Q: The target is a DUF3846 domain-containing protein from Faecalibacillus, possibly just one domain of it: MKILIKHPETKPEELEILKLDLQNLSALLECWDIEVIKRPPFDELDIIILADGDGKLRDKQYNFEMWHGGIDKTVLVGTVLFVGINKQDQWIGLSNEQINFVKESFK

The starting nanobody, numbered sequentially, is: QVQLQESGGGLVQAGGSLRLSCVASGRISSSWAMVWFRQAPGKERKFVAAIQNSNTNYAESVKGRFTISRDNAKNTVHLQMNSLKPEDTAVYYCHSINFGPYRKYWGKGTQVTVSS

Here is the predicted structure of the unmutated complex.
């Protein structure tokens, strides 16, 4: 399945992965406590963000932020993943449309 | 909703052994990831060991001394800790993660104290 990986100071890159299990995700995210961020605009397109649940406590490098109006923002640190989600709340690969949306968001 | 309860901690002399258990109150399957973390006073919580299905992973500092195992019939995960050292002194936490639908839980921890 195809997903996107984004490191700090880089653009999102396509990544082919066999399955989304703890071993693969922990290697990519460099953590053993995984957090799911389900926020606009990405969640409106069935895209979720996976990140290190302890990244801020470990002083990981700033990656990006999402603004939700006023002072409401989500700050992401360290490496993150963009994955798709289906109507059964299963984590799946991204479509070409979803990939294009994420890449355009970081141009 | 799943609740996790650790047990088996205590005081032990260096070179000794302890067996920790983590019992889940709700139904979990072998596909749920089960992870042990530990936290020494004033330090960050650190990874110890993980099990998901038949796959196990260990922190370098515990390889060859600690063994994680799972008894799915009893909803229990164990951490066998051998050749204990004073630097293994910490509160040990059980953590569970399911990836579809996403669910994660933390136990309240069990104290392990290794005296020299």
């Amino acid at each position: 399945m195809k997903i996107l990986i984004k490191h700090p100071e880089t653009k999102p890159e396509e990544l082919e992965i066999l399955k989304l299990d703890l071993q693969n995700l922990s290697a990519l995210l460099e953590c053993w406590d995984i957090e799911v961020i389900k926020r606009p605009p990405f969640d409106e397109l069935d895209i979720i963000i996976l990140a290190d649940g302890d990244g801020k406590l470990r002083d990981k490098q700033y990656n990006f932020e999402m603004w939700h109006g006023g002072i409401d923002k989500t700050v992401l640190v360290g490496t993150v993943l963009f994955v798709g989600i289906n109507k059964q709340d299963q984590w799946i690969g991204l479509s070409n449309e979803q990939i294009n949306f994420v890449k355009e968001s970081f141009k | 909703q799943v609740q996790l309860q650790e047990s088996g901690g205590g005081l032990v002399q260096a070179g000794g052994s302890l067996r920790l258990s983590c019992v889940a109150s709700g139904r979990i399957s072998s596909s749920w990831a089960m992870v042990w973390f530990r936290q020494a006073p004033g330090k960050e919580r650190k990874f110890v060991a993980a099990i998901q299905n038949s796959n196990t992973n260990y922190a370098e500092s515990v390889k060859g001394r600690f063994t994680i195992s799972r008894d799915n019939a009893k909803n229990t995960v164990h951490l066998q800790m051998n050749s204990l050292k004073p630097e293994d002194t910490a509160v040990y936490y059980c953590h569970s993660i399911n990836f579809g639908p996403y669910r994660k839980y933390w136990g309240k921890g069990t104290q392990v104290t290794v005296s020299s």

A: All structures and binding effects here are computed predictions rather than measurements.

Q: What does Phe99→Val in the binder's CDR3 do?

A: Predicted affinity falls sharply. Phe99 rests against the target's Asp21, Leu22, Leu25, Ile34 and Trp91, whereas the mutant has no reliable binding pose. Valine is probably too short to span this largely hydrophobic patch. The starting design remains the reference, which is replaced only when a mutant improves on it.

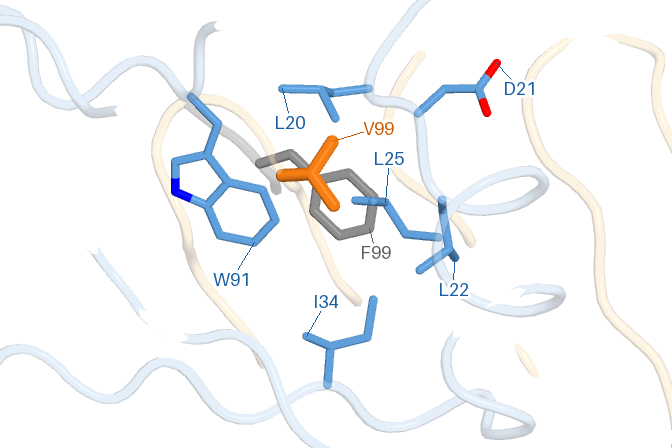
Phe99→Val near the target's Leu22, Leu25, Ile34 and Trp91, with the old side chain gray, the new orange and target residues blue. In every panel, a dashed line is a polar contact in that particular model; the description keeps to bonds found in a majority of the models.

Q: And Ala33→Met in CDR1?

A: It is predicted to be very harmful. Ala33 touches the target's Leu22, and with methionine no dependable complex emerges. A methyl group may be about all that fits there.

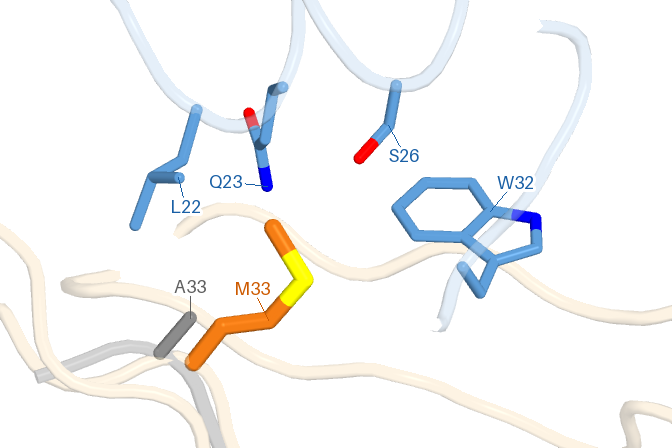
Ala33→Met near the target's Leu22, Gln23 and Trp32.

Q: How does Gln52→Tyr in CDR2 fare?

A: Predicted affinity falls. Gln52 hydrogen-bonds to the backbone of the target's Leu22, while tyrosine instead lies against Asp21, Leu22 and Gln23. The binder's Val35 and Ile97 gain contacts with the target's Trp32 and Leu22, respectively. However, its His95 and Trp106 lose the target's Asp33, and its Phe99 loses Ile34. The added packing apparently cannot repay those losses.

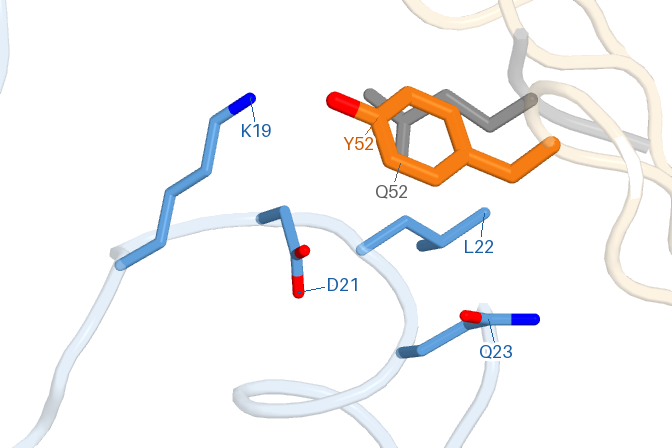
Gln52→Tyr near the target's Asp21, Leu22 and Gln23.

Q: What about Phe99→Trp together with Tyr102→Gly, both in CDR3?

A: The pair is predicted to be strongly harmful. Tyr102 normally covers the target's Val36 and Trp91 and hydrogen-bonds to the Ile34 backbone, but this mutant cannot be placed reliably. Glycine removes that ring, and tryptophan may crowd the patch Phe99 occupies. Neither change can be blamed individually.

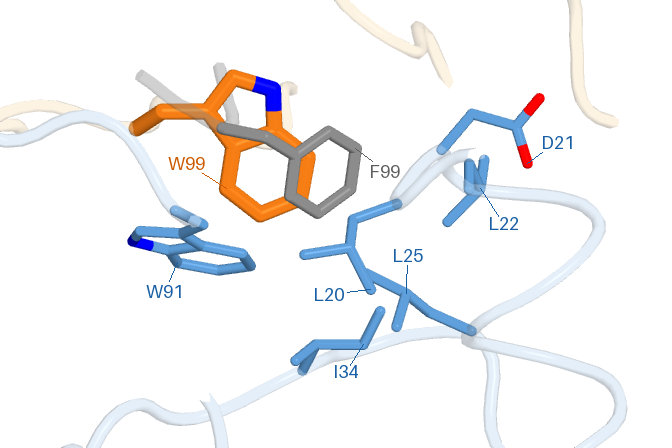
Phe99→Trp, overlaid on the reference pose, near the target's Leu22, Ile34 and Trp91.

Q: What happens with Ile97→Phe in CDR3?

A: Predicted affinity drops. Ile97 only grazes the target's Leu22 and Trp32. Phenylalanine reaches Ile34 and Trp91, but the binder's Phe99 loses Ile34, suggesting that the two rings compete for one surface.

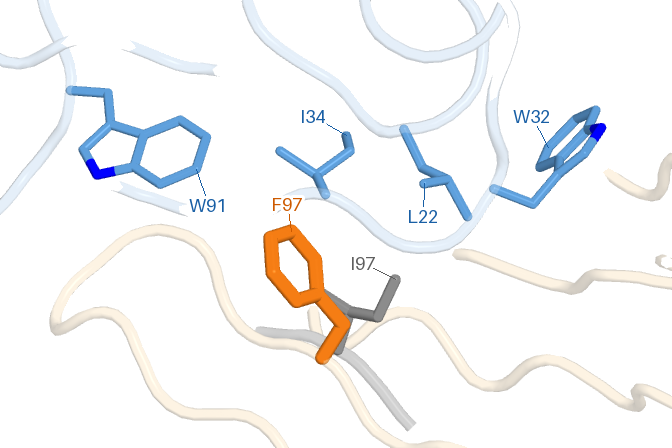
Ile97→Phe near the target's Leu22, Trp32, Ile34 and Trp91.

Q: And Ala50→Phe in CDR2?

A: This change is predicted to do great harm. Ala50 sits against the target's Trp32, as do the binder's Phe37, Phe47 and Asn57. The mutant yields no credible pose, perhaps because the new ring takes space that the tryptophan needs.

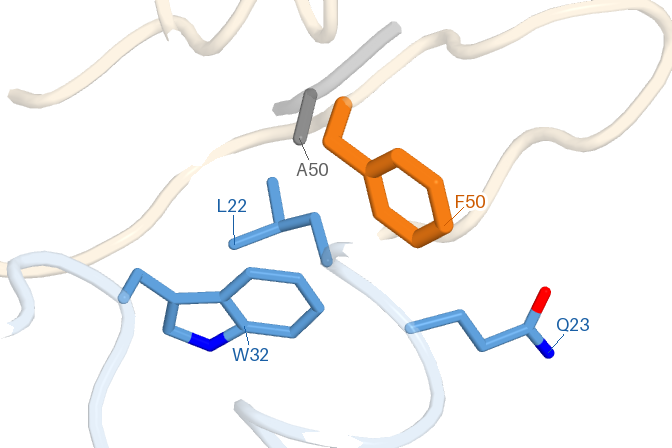
Ala50→Phe near the target's Leu22, Gln23 and Trp32.

Q: How about Gln52→Lys?

A: Predicted affinity falls steeply. Glutamine's hydrogen bond to the target's Leu22 backbone gives way to an uncertain pose. Lysine can donate hydrogen bonds too, but its length and charge may suit this spot less well than a neutral amide.

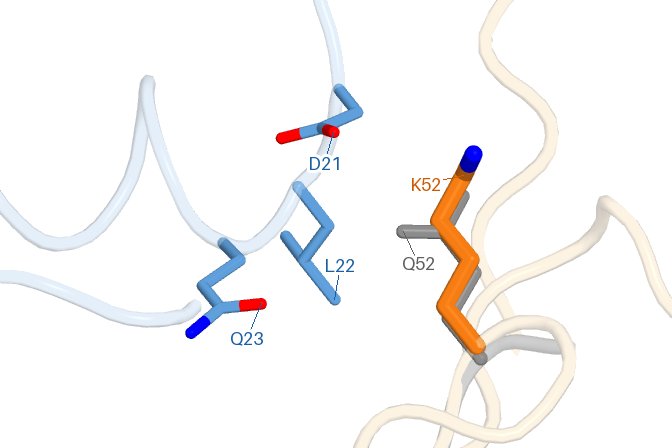
Gln52→Lys near the target's Asp21, Leu22 and Gln23.

Q: What does Tyr102→Lys do?

A: It is predicted to be very harmful, leaving no trustworthy pose. A flexible, charged chain is probably a poor substitute for a flat ring against the target's nonpolar Val36 and Trp91.

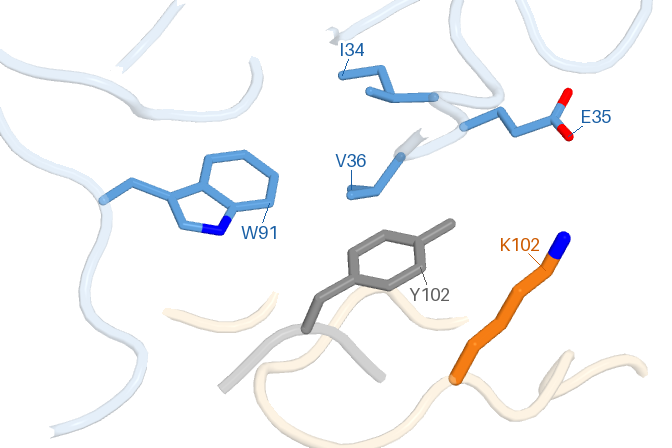
Tyr102→Lys, overlaid on the reference pose, near the target's Ile34, Val36 and Trp91.

Q: And Ala50→Pro?

A: Predicted affinity again falls sharply, and the binder no longer settles convincingly on the target. Proline is compact, but it restricts the backbone and lacks an amide hydrogen, so it may distort the strand that holds Ala50 against the target's Trp32.

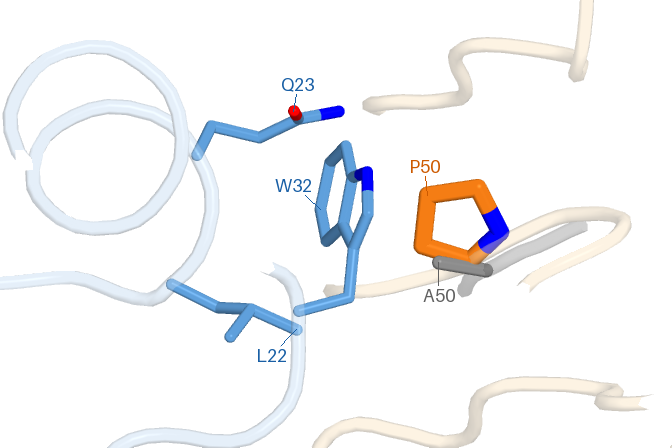
Ala50→Pro near the target's Leu22, Gln23 and Trp32.

Q: What comes of Tyr102→Phe?

A: Predicted affinity rises, and this mutant becomes the reference. Removing the hydroxyl gives up the hydrogen bond to the target's Ile34 backbone, yet the ring keeps Val36 and Trp91 and now packs against Ile34 too. Burying a hydroxyl means stripping away its water, so that bond may be worth less than a snug nonpolar fit.

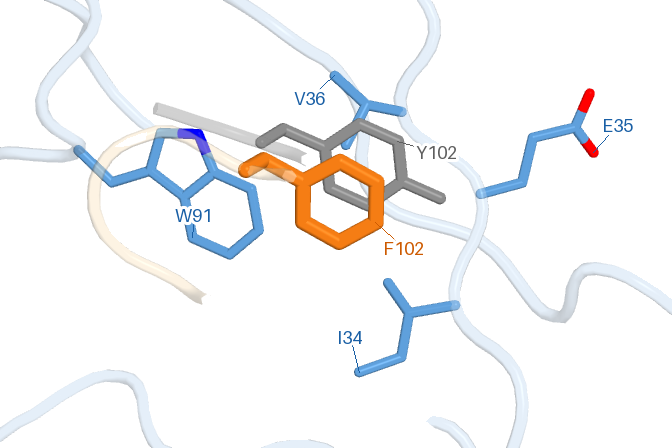
Tyr102→Phe near the target's Ile34, Val36 and Trp91.

Q: How does Ser29→Pro in CDR1 compare with that reference?

A: It is predicted to be harmful. Neither residue contacts the target consistently. Elsewhere, the binder's Gln52 gains contact with the target's Asp21, while its His95 loses the hydrogen bond to Asp33. A stiffer loop might shift the binder, but direct contacts do not explain the result.

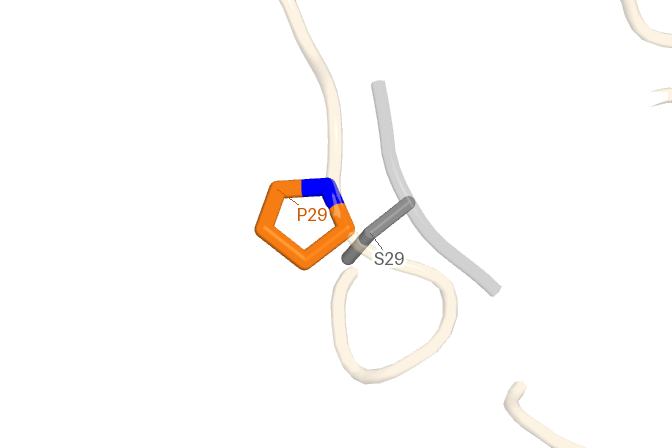
Ser29→Pro, with no target residue close enough to be drawn.

Q: And Asn57→Tyr in CDR2?

A: Predicted affinity declines. Tyrosine keeps asparagine's contact with the target's Trp32 and adds Leu22, which the binder's Gln52 now also packs against. But the binder's Asn55 loses its hydrogen bond to the target's Gln23, which may outweigh the extra packing.

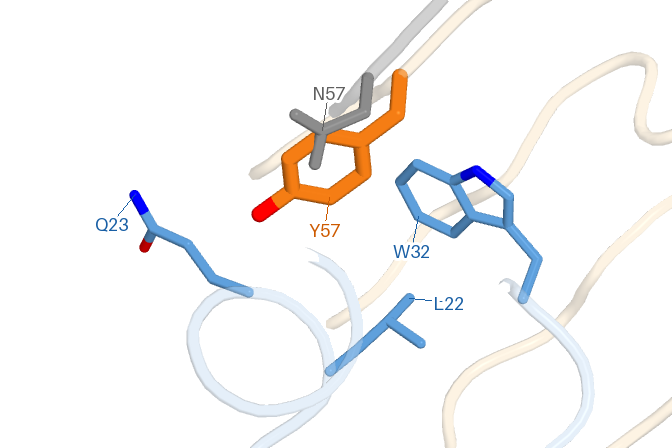
Asn57→Tyr near the target's Leu22, Gln23 and Trp32.

Q: What does Gln52→Lys do with Phe102 in place?

A: As before, it is predicted to be very harmful, with no reliable pose. The binder's Phe102 apparently cannot make up for losing the glutamine that bonds to the target's Leu22 backbone.

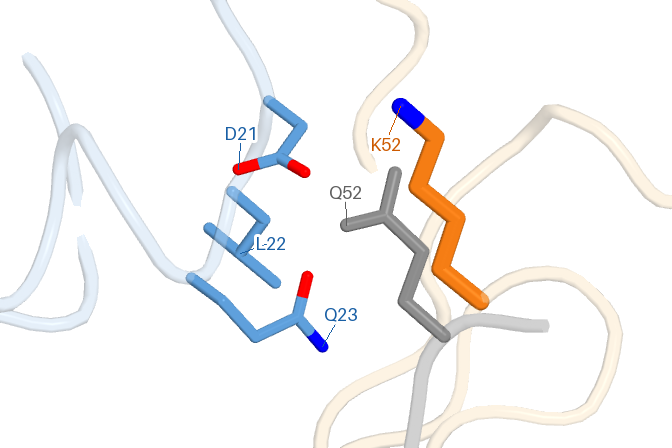
Gln52→Lys near the target's Asp21, Leu22 and Gln23.

Q: What about Phe102→His?

A: Predicted affinity falls a long way. Phenylalanine covers the target's Ile34, Val36 and Trp91, whereas histidine gives no convincing complex. Its ring is smaller and more polar, so being aromatic seems insufficient here.

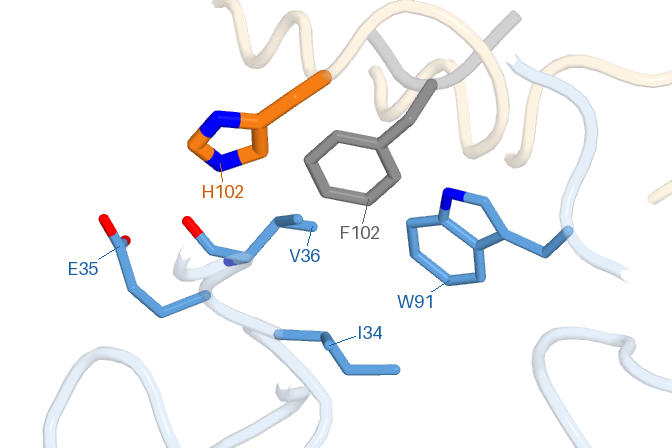
Phe102→His near the target's Ile34, Val36 and Trp91.

Q: And Phe102→Gln?

A: This too is predicted to be severely harmful, and the pose is uncertain. An amide offers little to the nonpolar surface Phe102 covers. Together with lysine and histidine, it suggests that the position needs a large, mostly hydrophobic ring.

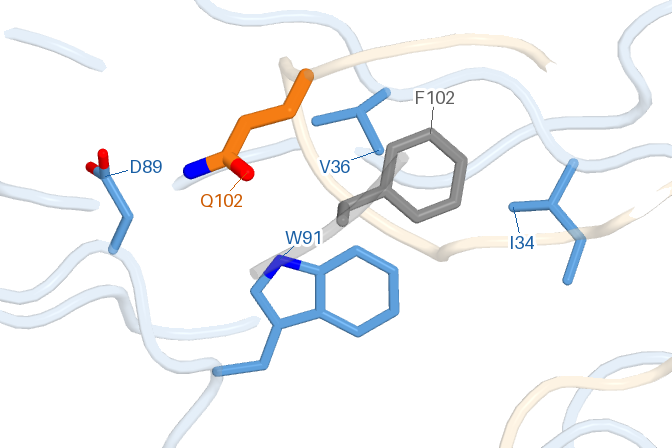
Phe102→Gln, overlaid on the reference pose, near the target's Ile34, Val36 and Trp91.

Q: How do Asn53→Asp in CDR2 and Arg103→Glu in CDR3 fare together?

A: The pair is predicted to be helpful, and both changes enter the reference. Neither position touches the target steadily before or after, so contacts do not explain the gain. Both changes make the binder more negative, which could alter longer-range electrostatics, but their contributions cannot be separated.

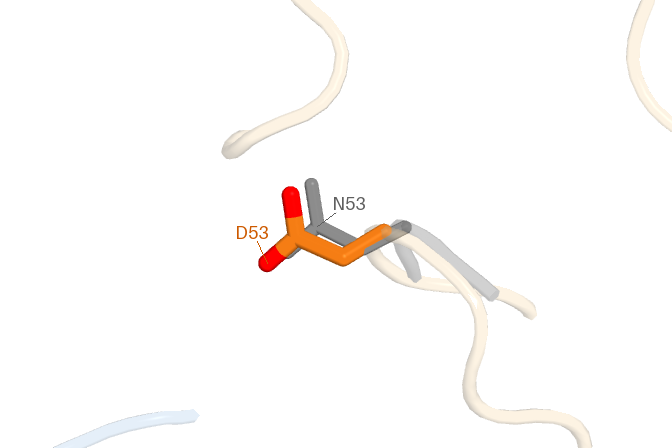
Asn53→Asp, with no target residue close enough to be drawn.

Q: What does Ile97→Met do?

A: Predicted affinity rises, making this the new reference. Where isoleucine only brushes the target, methionine packs against its Leu22, Asp33 and Ile34. The binder's His95 gains packing on the target's Asp33, and its Gly100 backbone hydrogen-bonds to the target's Gln90, although its Arg45 loses a salt bridge to Asp33. Unlike phenylalanine, the slender, flexible chain seems to fill the gap without disturbing the binder's Phe99.

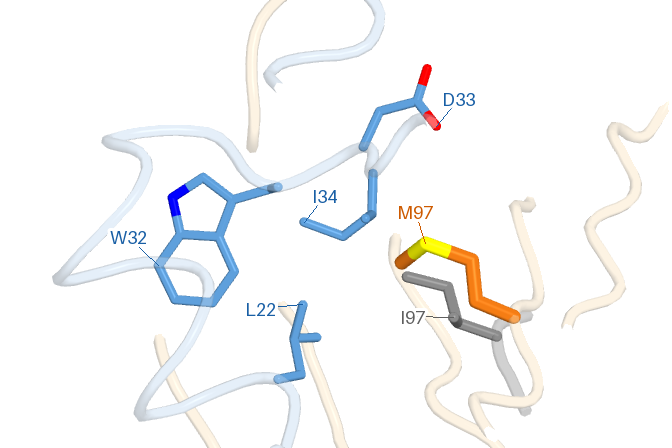
Ile97→Met near the target's Leu22, Trp32, Asp33 and Ile34.

Q: Which design is best overall?

A: The one carrying Asn53→Asp, Ile97→Met, Tyr102→Phe and Arg103→Glu. Its predicted affinity is far above that of the starting design, and its interface is modelled with confidence. Its sequence is: QVQLQESGGGLVQAGGSLRLSCVASGRISSSWAMVWFRQAPGKERKFVAAIQDSNTNYAESVKGRFTISRDNAKNTVHLQMNSLKPEDTAVYYCHSMNFGPFEKYWGKGTQVTVSS

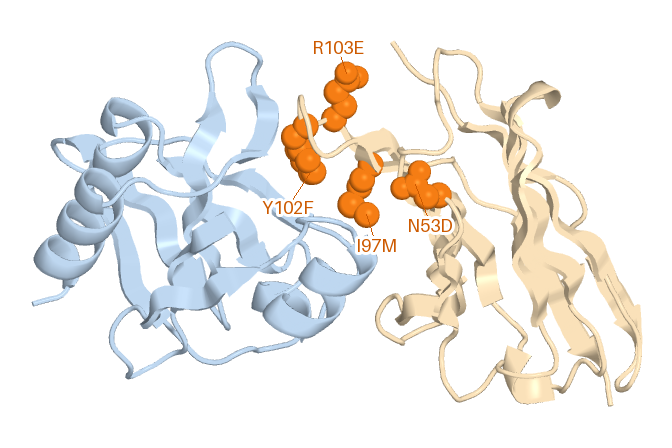
The final complex, with the target pale blue, the binder pale orange and side chains that differ from the start as orange spheres.

Q: What does this target want from a binder?

A: The predictions favor hydrophobic CDR3 side chains over the target's Leu22, Leu25, Ile34, Val36 and Trp91: phenylalanine at binder positions 99 and 102, and flexible methionine at 97. They also favor keeping the binder's Ala33 against the target's Leu22, and its Ala50, with Phe37, Phe47 and Asn57, around the target's Trp32.

Polar contacts complete the modelled interface. The binder's Gln52 and Asn55 hydrogen-bond to the target's Leu22 backbone and Gln23, respectively, while its His95, Lys104 and Trp106 engage the target's Asp33. In the final complex, the binder's Asp53 also forms a salt bridge with the target's Lys19, though its separate value is untested.

The predictions disfavor bulk at binder positions 33 and 50, proline at 29 or 50, tyrosine or lysine at 52, and added rings at 57 or 97. They likewise disfavor valine at 99 and lysine, histidine or glutamine at 102. Extra packing appears to pay best when neighboring hydrogen bonds and the contacts of Phe99 survive.